Mutating a helical minibinder against a Halobaculum winged-helix protein

A tryptophan stood at one edge of the target site, beside a stretch of leucine, valine and alanine bordered by acidic residues. The target was a winged helix-turn-helix domain-containing protein from an unclassified Halobaculum, possibly a single domain of it. All structures and binding effects described here were computed, and none was measured.

Target sequence: MPETTQNRWEEEDMKRQRLSEPSGWLHLTSNDHAQLLVDALIDGYPDSFNKTELADFAGVSRDTVYDHIELLEELDVAEDVNRGKQTRYRFDPDSDVSDAILAVDAAVQSAQEMDENC

Starting binder sequence: SMAERVVGGLETLLGLLPDEAPDELVDLLSSAIRTLRRMAREGDENPARIASIALPALFAALEYIGEWRLRERRRRRRRAN

Folding the sequences together gives this model.
Amino acid sequence: MPETTQNRWEEEDMKRQRLSEPSGWLHLTSNDHAQLLVDALIDGYPDSFNKTELADFAGVSRDTVYDHIELLEELDVAEDVNRGKQTRYRFDPDSDVSDAILAVDAAVQSAQEMDENC
Amino acid sequence: SMAERVVGGLETLLGLLPDEAPDELVDLLSSAIRTLRRMAREGDENPARIASIALPALFAALEYIGEWRLRERRRRRRRAN
């Protein structure tokens, strides 16, 4: 294998080192991508997305969607609304986890509105 | 109040944690809840402050609970085979 593969492994090791620091960087990195997907699902509700559409709408790579969408389904945050040939995903507004997300999102949106009015 | 609503959400997530959840995660959620309860009692409803306290706890809990549930589902599938 070329040295480029070793450089990718070194990048992963450096990422793990930063994420193990007391600052909790791991949570921020993982949560940033998951937060973008959750925000996109909430913003798009009641519309649904396939993985490509969700990636484009959220501003993340398709691999990011692939890495996180199963997690969001397991949490009952995203639901599968099309069982045909193409799986589509939508925010699930009826779960306890989604209720928690919406409560925090209300604070985020209010904070953004205060900044705009000032 | 907004702070009370956020407390309710974080308390729900705290109750969803499996028994093996790391102490650090339990402490993160518990600390956020205590701070937000104090804010609610004092009438401090600053949305930016509420969000800054709640967001790290929210997503740490979501990630852990989701990964734990996926591991449990995969383990049950292997045992069923």

The 81-residue binder began with helix 3 lying along the site. Its A51, A54, L55 and L58 covered the target's surface around V104, while its R73 and R74 paired with the target's E74 and E70. Helix 1 added contacts from target V97 to A107. Each candidate was made by mutating the best design so far and was compared with it.

E63→N, in helix 3, weakened predicted binding. The glutamate had hydrogen-bonded to target S30, whereas the shorter, uncharged asparagine rested on target W25. The binder shifted, and its E67 left target L71. These losses may have outweighed the new contact, and the starting design was kept.

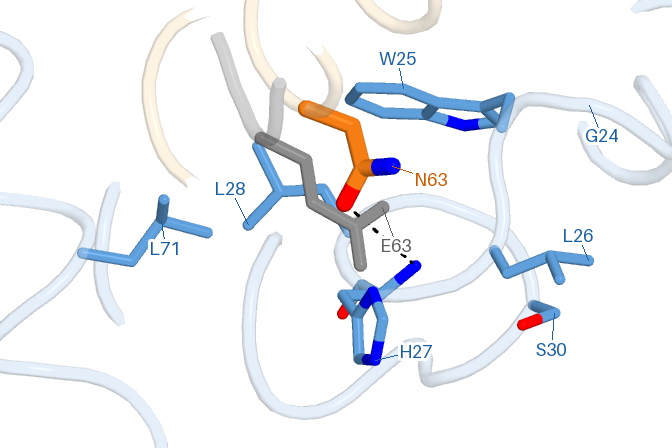
Binder E63→N near target W25 and S30, with the old side chain in gray, the new one in orange and target residues in blue. Throughout, dashed lines are the polar contacts of just the one model drawn; a bond that most other predictions lack is treated as absent in the text.

A54→S + L58→P was predicted to be strongly deleterious. Both helix 3 residues had lain against target V104, with L58 also reaching I101, and the candidate had no reliable bound arrangement. Proline disrupts helices and serine adds polarity to a greasy contact, so either could have been responsible.

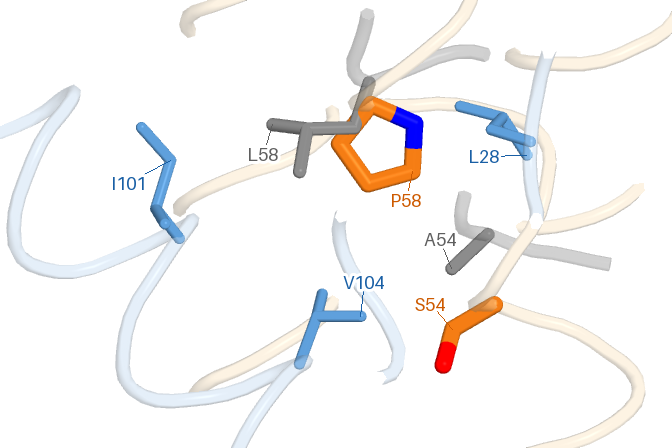
Binder A54→S + L58→P with target L28, I101 and V104.

L55→V + L70→F scored far below the starting design. In a shifted complex, the smaller residue at 55 traded target V104 and V108 for L28. The phenylalanine only grazed target D67, where leucine had met E70, L71 and E74. Helix 3 thus lost packing in two places, which a new salt bridge from binder R5 to target D99 apparently could not offset.

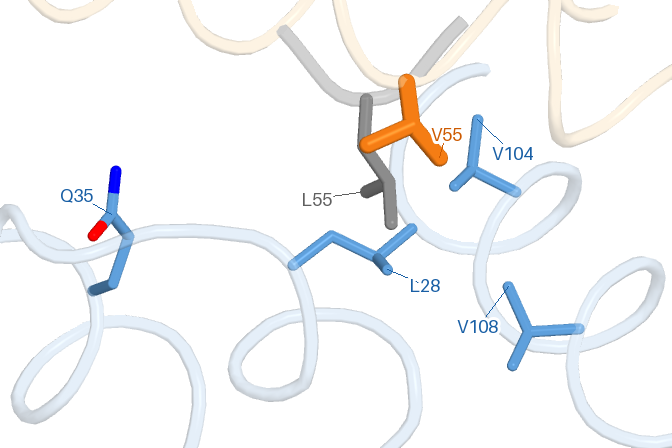
Binder L55→V with target L28, Q35, V104 and V108.

F59→H was predicted to be neutral. Of the phenylalanine's partners on the target, N31, A34 and Q35, the smaller, more polar ring retained only Q35. The binder moved, gaining the R5 bridge to target D99 and shedding some hydrophobic contacts. Gains and losses may have cancelled, and the mutation was not kept.

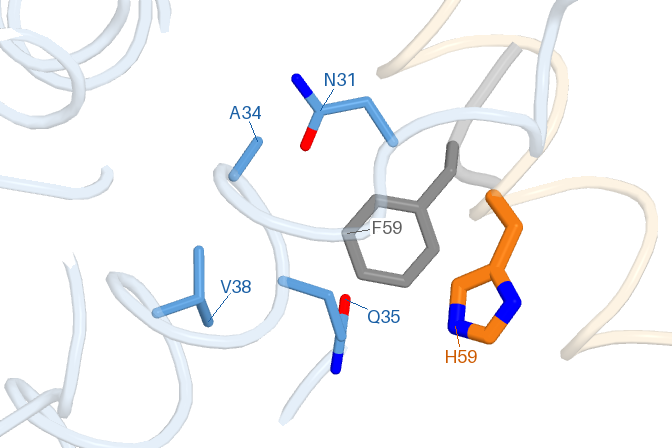
Binder F59→H with target N31, A34, Q35 and V38.

With L62→I, predicted binding was stronger. This helix 3 position held on to target L75 and exchanged I101 for V97, while binder T12 gained contact with target D96. The side chain was still hydrophobic and no larger, suggesting that its branching suited the patch better. This became the best design so far.

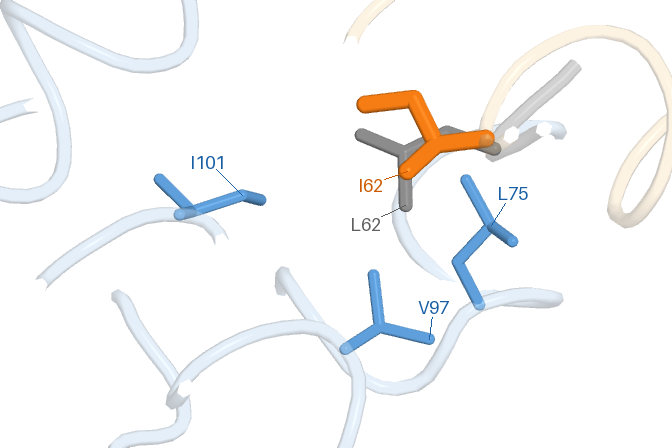
Binder L62→I with target L75, V97 and I101.

I62→R + Y64→V was predicted to bind much worse. The isoleucine had touched target L75 and V97, and the tyrosine had leaned on target W25. No dependable placement emerged for the candidate. A charge among hydrophobic residues and the loss of an aromatic contact were both plausible causes.

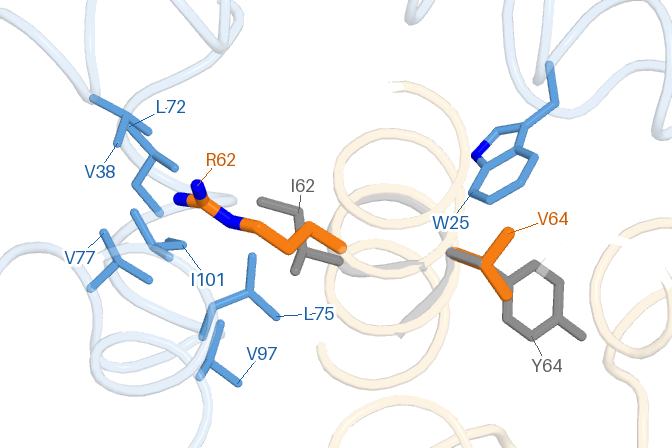
Binder I62→R + Y64→V, overlaid on the earlier design's pose, with target W25, L75 and V97.

P47→V + L58→V scored far below the best design so far. At the start of helix 3, the proline had met target S110, A111 and M114, while the leucine had covered A100, I101 and V104. The candidate could not be placed with confidence. Valine has less reach than leucine and lacks proline's rigid ring, so both contacts may have suffered.

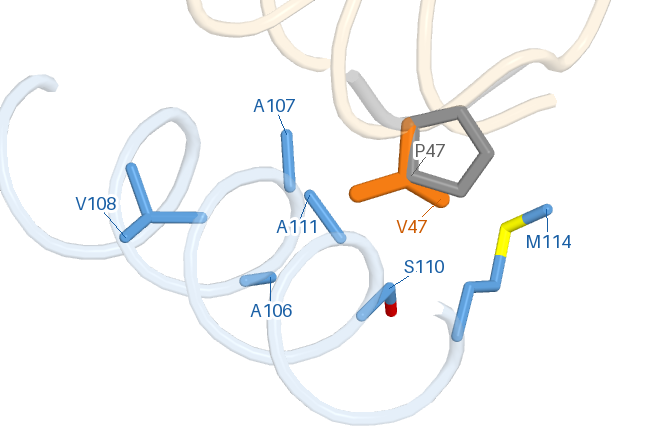
Binder P47→V, overlaid on the earlier design's pose, with target S110, A111 and M114.

For R5→W + A54→L, predicted binding was much weaker. In helix 1, R5 had rested on target A103, and in helix 3, A54 had sat against V104. The bound geometry became uncertain, perhaps because one or both bulkier side chains crowded the target helix.

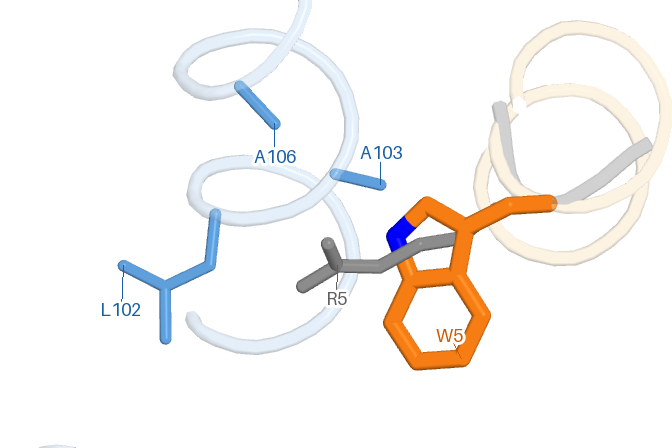
Binder R5→W, overlaid on the earlier design's pose, with target L102, A103 and A106.

F59→W + R69→M, both in helix 3, was predicted to be beneficial. The larger ring kept target A34 and Q35 and extended to V38 and I101. Methionine gave up the arginine's hydrogen bond to the backbone of target E74 but lay across E70, L71 and E74. The binder also shifted, forming the R5 bridge to target D99 while loosening other helix 1 contacts. Broader nonpolar packing probably helped, though neither mutation could be credited alone. Both were carried forward with I62.

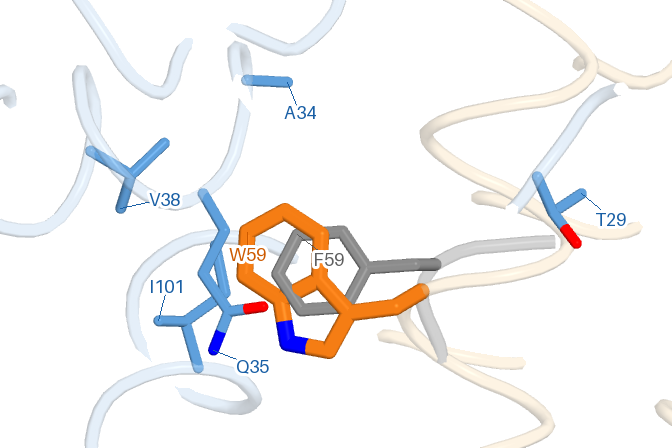
Binder F59→W with target A34, Q35, V38 and I101.

L16→F + P22→K was predicted to bind far worse. In helix 1, phenylalanine reached target E74 and L75, where leucine had only brushed L75. In the following loop, lysine lost the proline's contact with target W25. Binder I50 and L58 also parted from target A107 and V104, so the local gain may have come at the expense of helix 3.

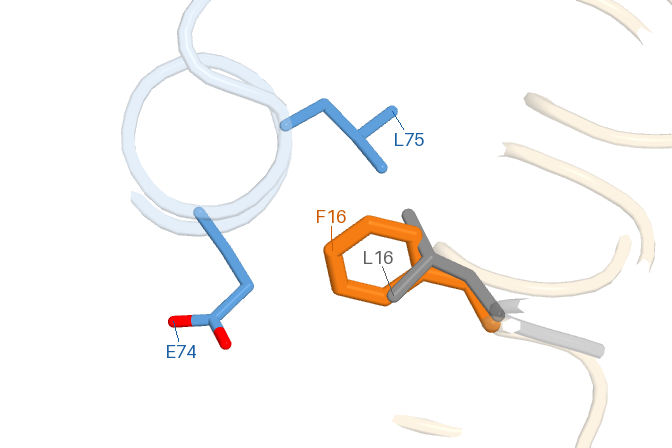
Binder L16→F with target E74 and L75.

A51→V + E63→H left predicted binding about the same. Valine met the same target residues as alanine, A107 and V108. The glutamate by now only skimmed target residues 28 to 32, and histidine hydrogen-bonded to D32, but binder P22 lost target W25. With no net benefit, neither mutation was retained.

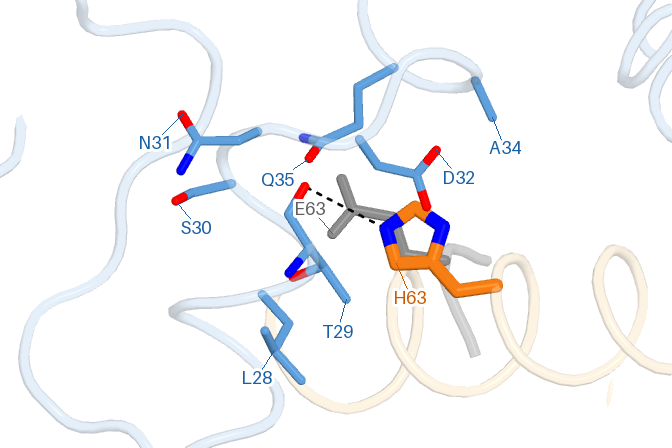
Binder E63→H with target S30, N31 and D32.

R5→Y + L58→F proved strongly deleterious in the prediction. Tyrosine still touched target D99 but could not form the salt bridge, and it lost A103. Phenylalanine kept target A100 and I101 but not V104. Binder L13 and P22 lost contacts too. The missing charge pair and a poorer fit at 58 could each have contributed.

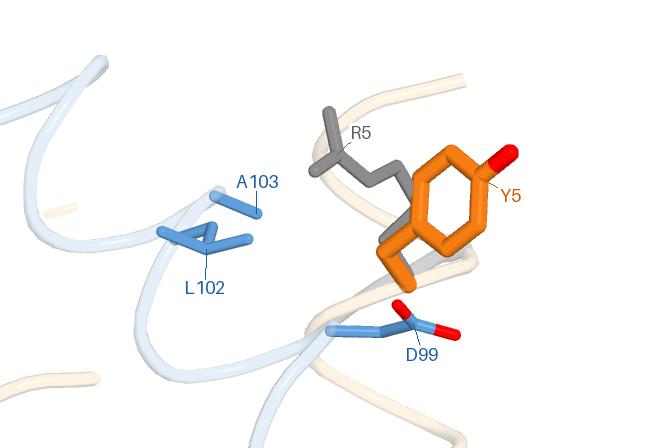
Binder R5→Y with target D99, L102 and A103.

M2→I + L25→V scored below the best design so far. At the start of helix 1, isoleucine kept target A107 but lost the methionine's contact with A106. In helix 2, valine lost the leucine's faint touch on target W25, which binder P22 also left. Shorter side chains seemed to thin the edges of the interface.

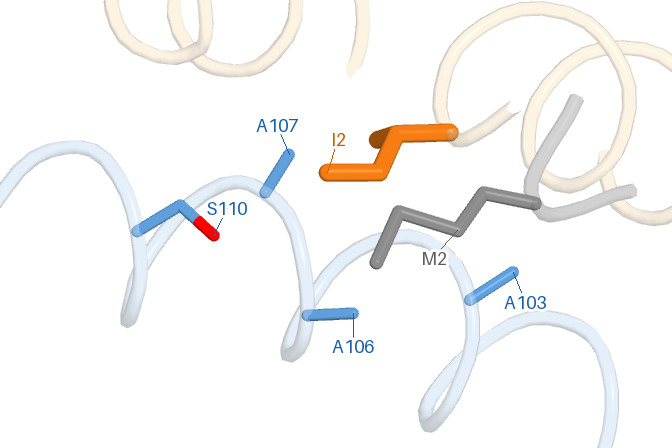
Binder M2→I with target A103, A106, A107 and S110.

Predicted binding was far weaker with W59→M + M69→R. Methionine at 59 touched target L28 instead of the tryptophan's partners A34, Q35, V38 and I101. The restored arginine touched target L71 and formed a salt bridge with E74, evidently without making up the difference. This pointed toward the value of the large ring, although the two mutations were not separated.

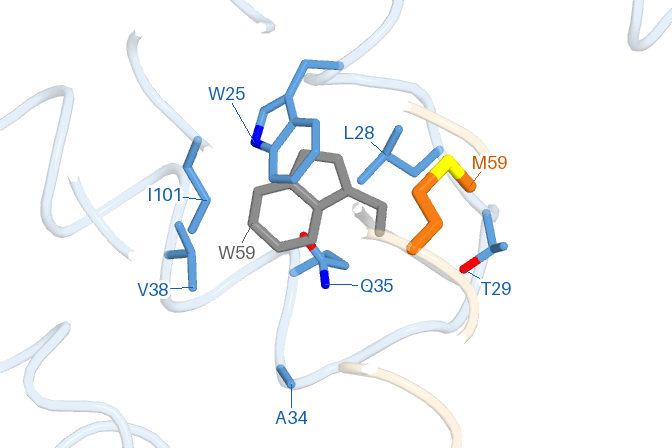
Binder W59→M with target L28, A34, Q35, V38 and I101.

E63→Q made no appreciable difference to predicted binding. Like the glutamate, glutamine made only glancing contact around target N31 and D32. Removing the charge alone seemed to offer little, and the mutation was set aside.

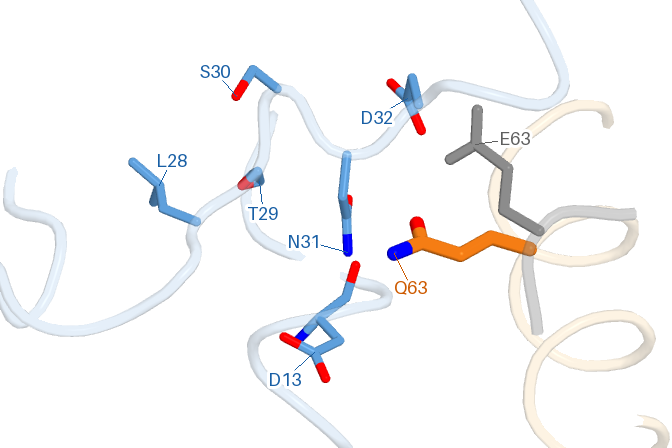
Binder E63→Q with target S30, N31 and D32.

L16→K + E63→N was predicted to bind better. Where leucine had scarcely reached target L75, lysine laid its hydrocarbon stem against it, formed a salt bridge with E74 and hydrogen-bonded to that residue's backbone. Asparagine hydrogen-bonded to the backbone of target N31. E63→N alone had been deleterious in the starting design, so either the lysine carried the gain or the asparagine suited the altered interface. Both joined the best design so far.

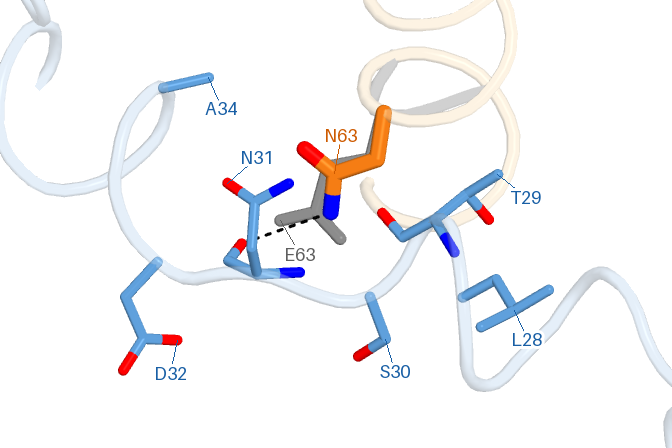
Binder E63→N with target S30, N31 and D32.

K16→R + A60→K was neutral for predicted binding. Arginine kept the hydrogen bond to the backbone of target E74, moved the salt bridge to D76 and lost the packing on L75. Position 60, in helix 3, had no lasting target contact with either side chain. One charge pair appeared to substitute for another, and neither mutation was adopted.

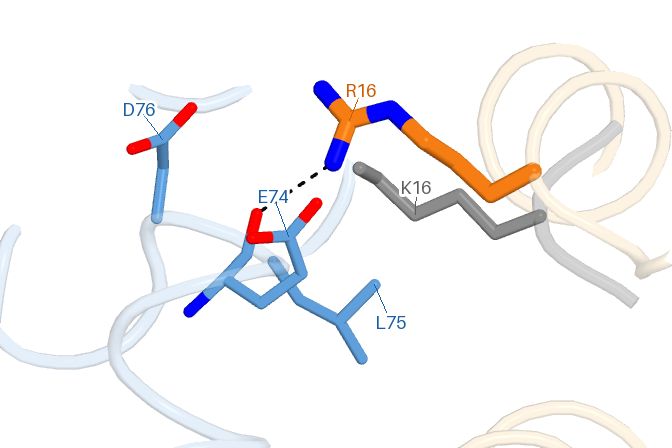
Binder K16→R with target E74, L75 and D76.

The best design overall carried L16→K + F59→W + L62→I + E63→N + R69→M. It was predicted to bind far better than the starting design, with a confidently modelled interface.

Final binder sequence: SMAERVVGGLETLLGKLPDEAPDELVDLLSSAIRTLRRMAREGDENPARIASIALPALWAAINYIGEWMLRERRRRRRRAN

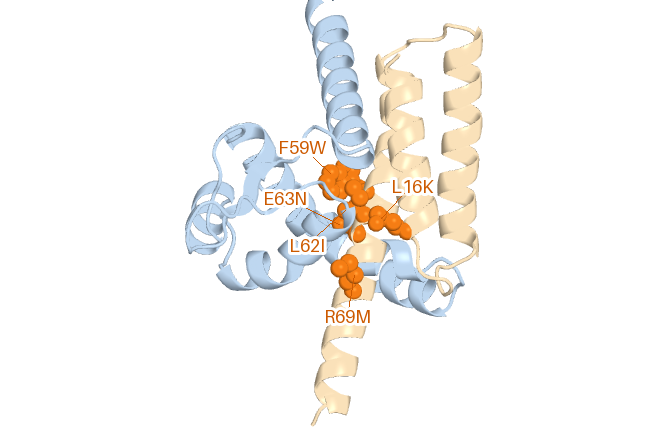
The whole final complex, with the target in pale blue, the binder in pale orange and side chains that differ from the start as orange spheres.

The predictions favored a hydrophobic helix 3 matched closely to the target: leucines at binder positions 55 and 58 over target V104 and I101, tryptophan at 59 against A34, Q35 and V38, isoleucine at 62 on L75, and methionine at 69 across L71. Binder P47 and M2 covered the end around target A107, and binder P22 and helix 2 met target W25.

Around this core, the predictions favored positive side chains facing the target's acids: binder R5 at D99, lysine or arginine at 16 near E74, and R73 at D67 and E70. Binder position 63 accepted several polar residues, with the effect of asparagine possibly depending on its surroundings.

The changes to avoid were replacing L58 with proline, valine or phenylalanine, shrinking L55, putting a charge at 62, swapping R5 for an aromatic residue, and giving up contact with target W25. These warnings all came from paired mutations, so they were less certain for any single position.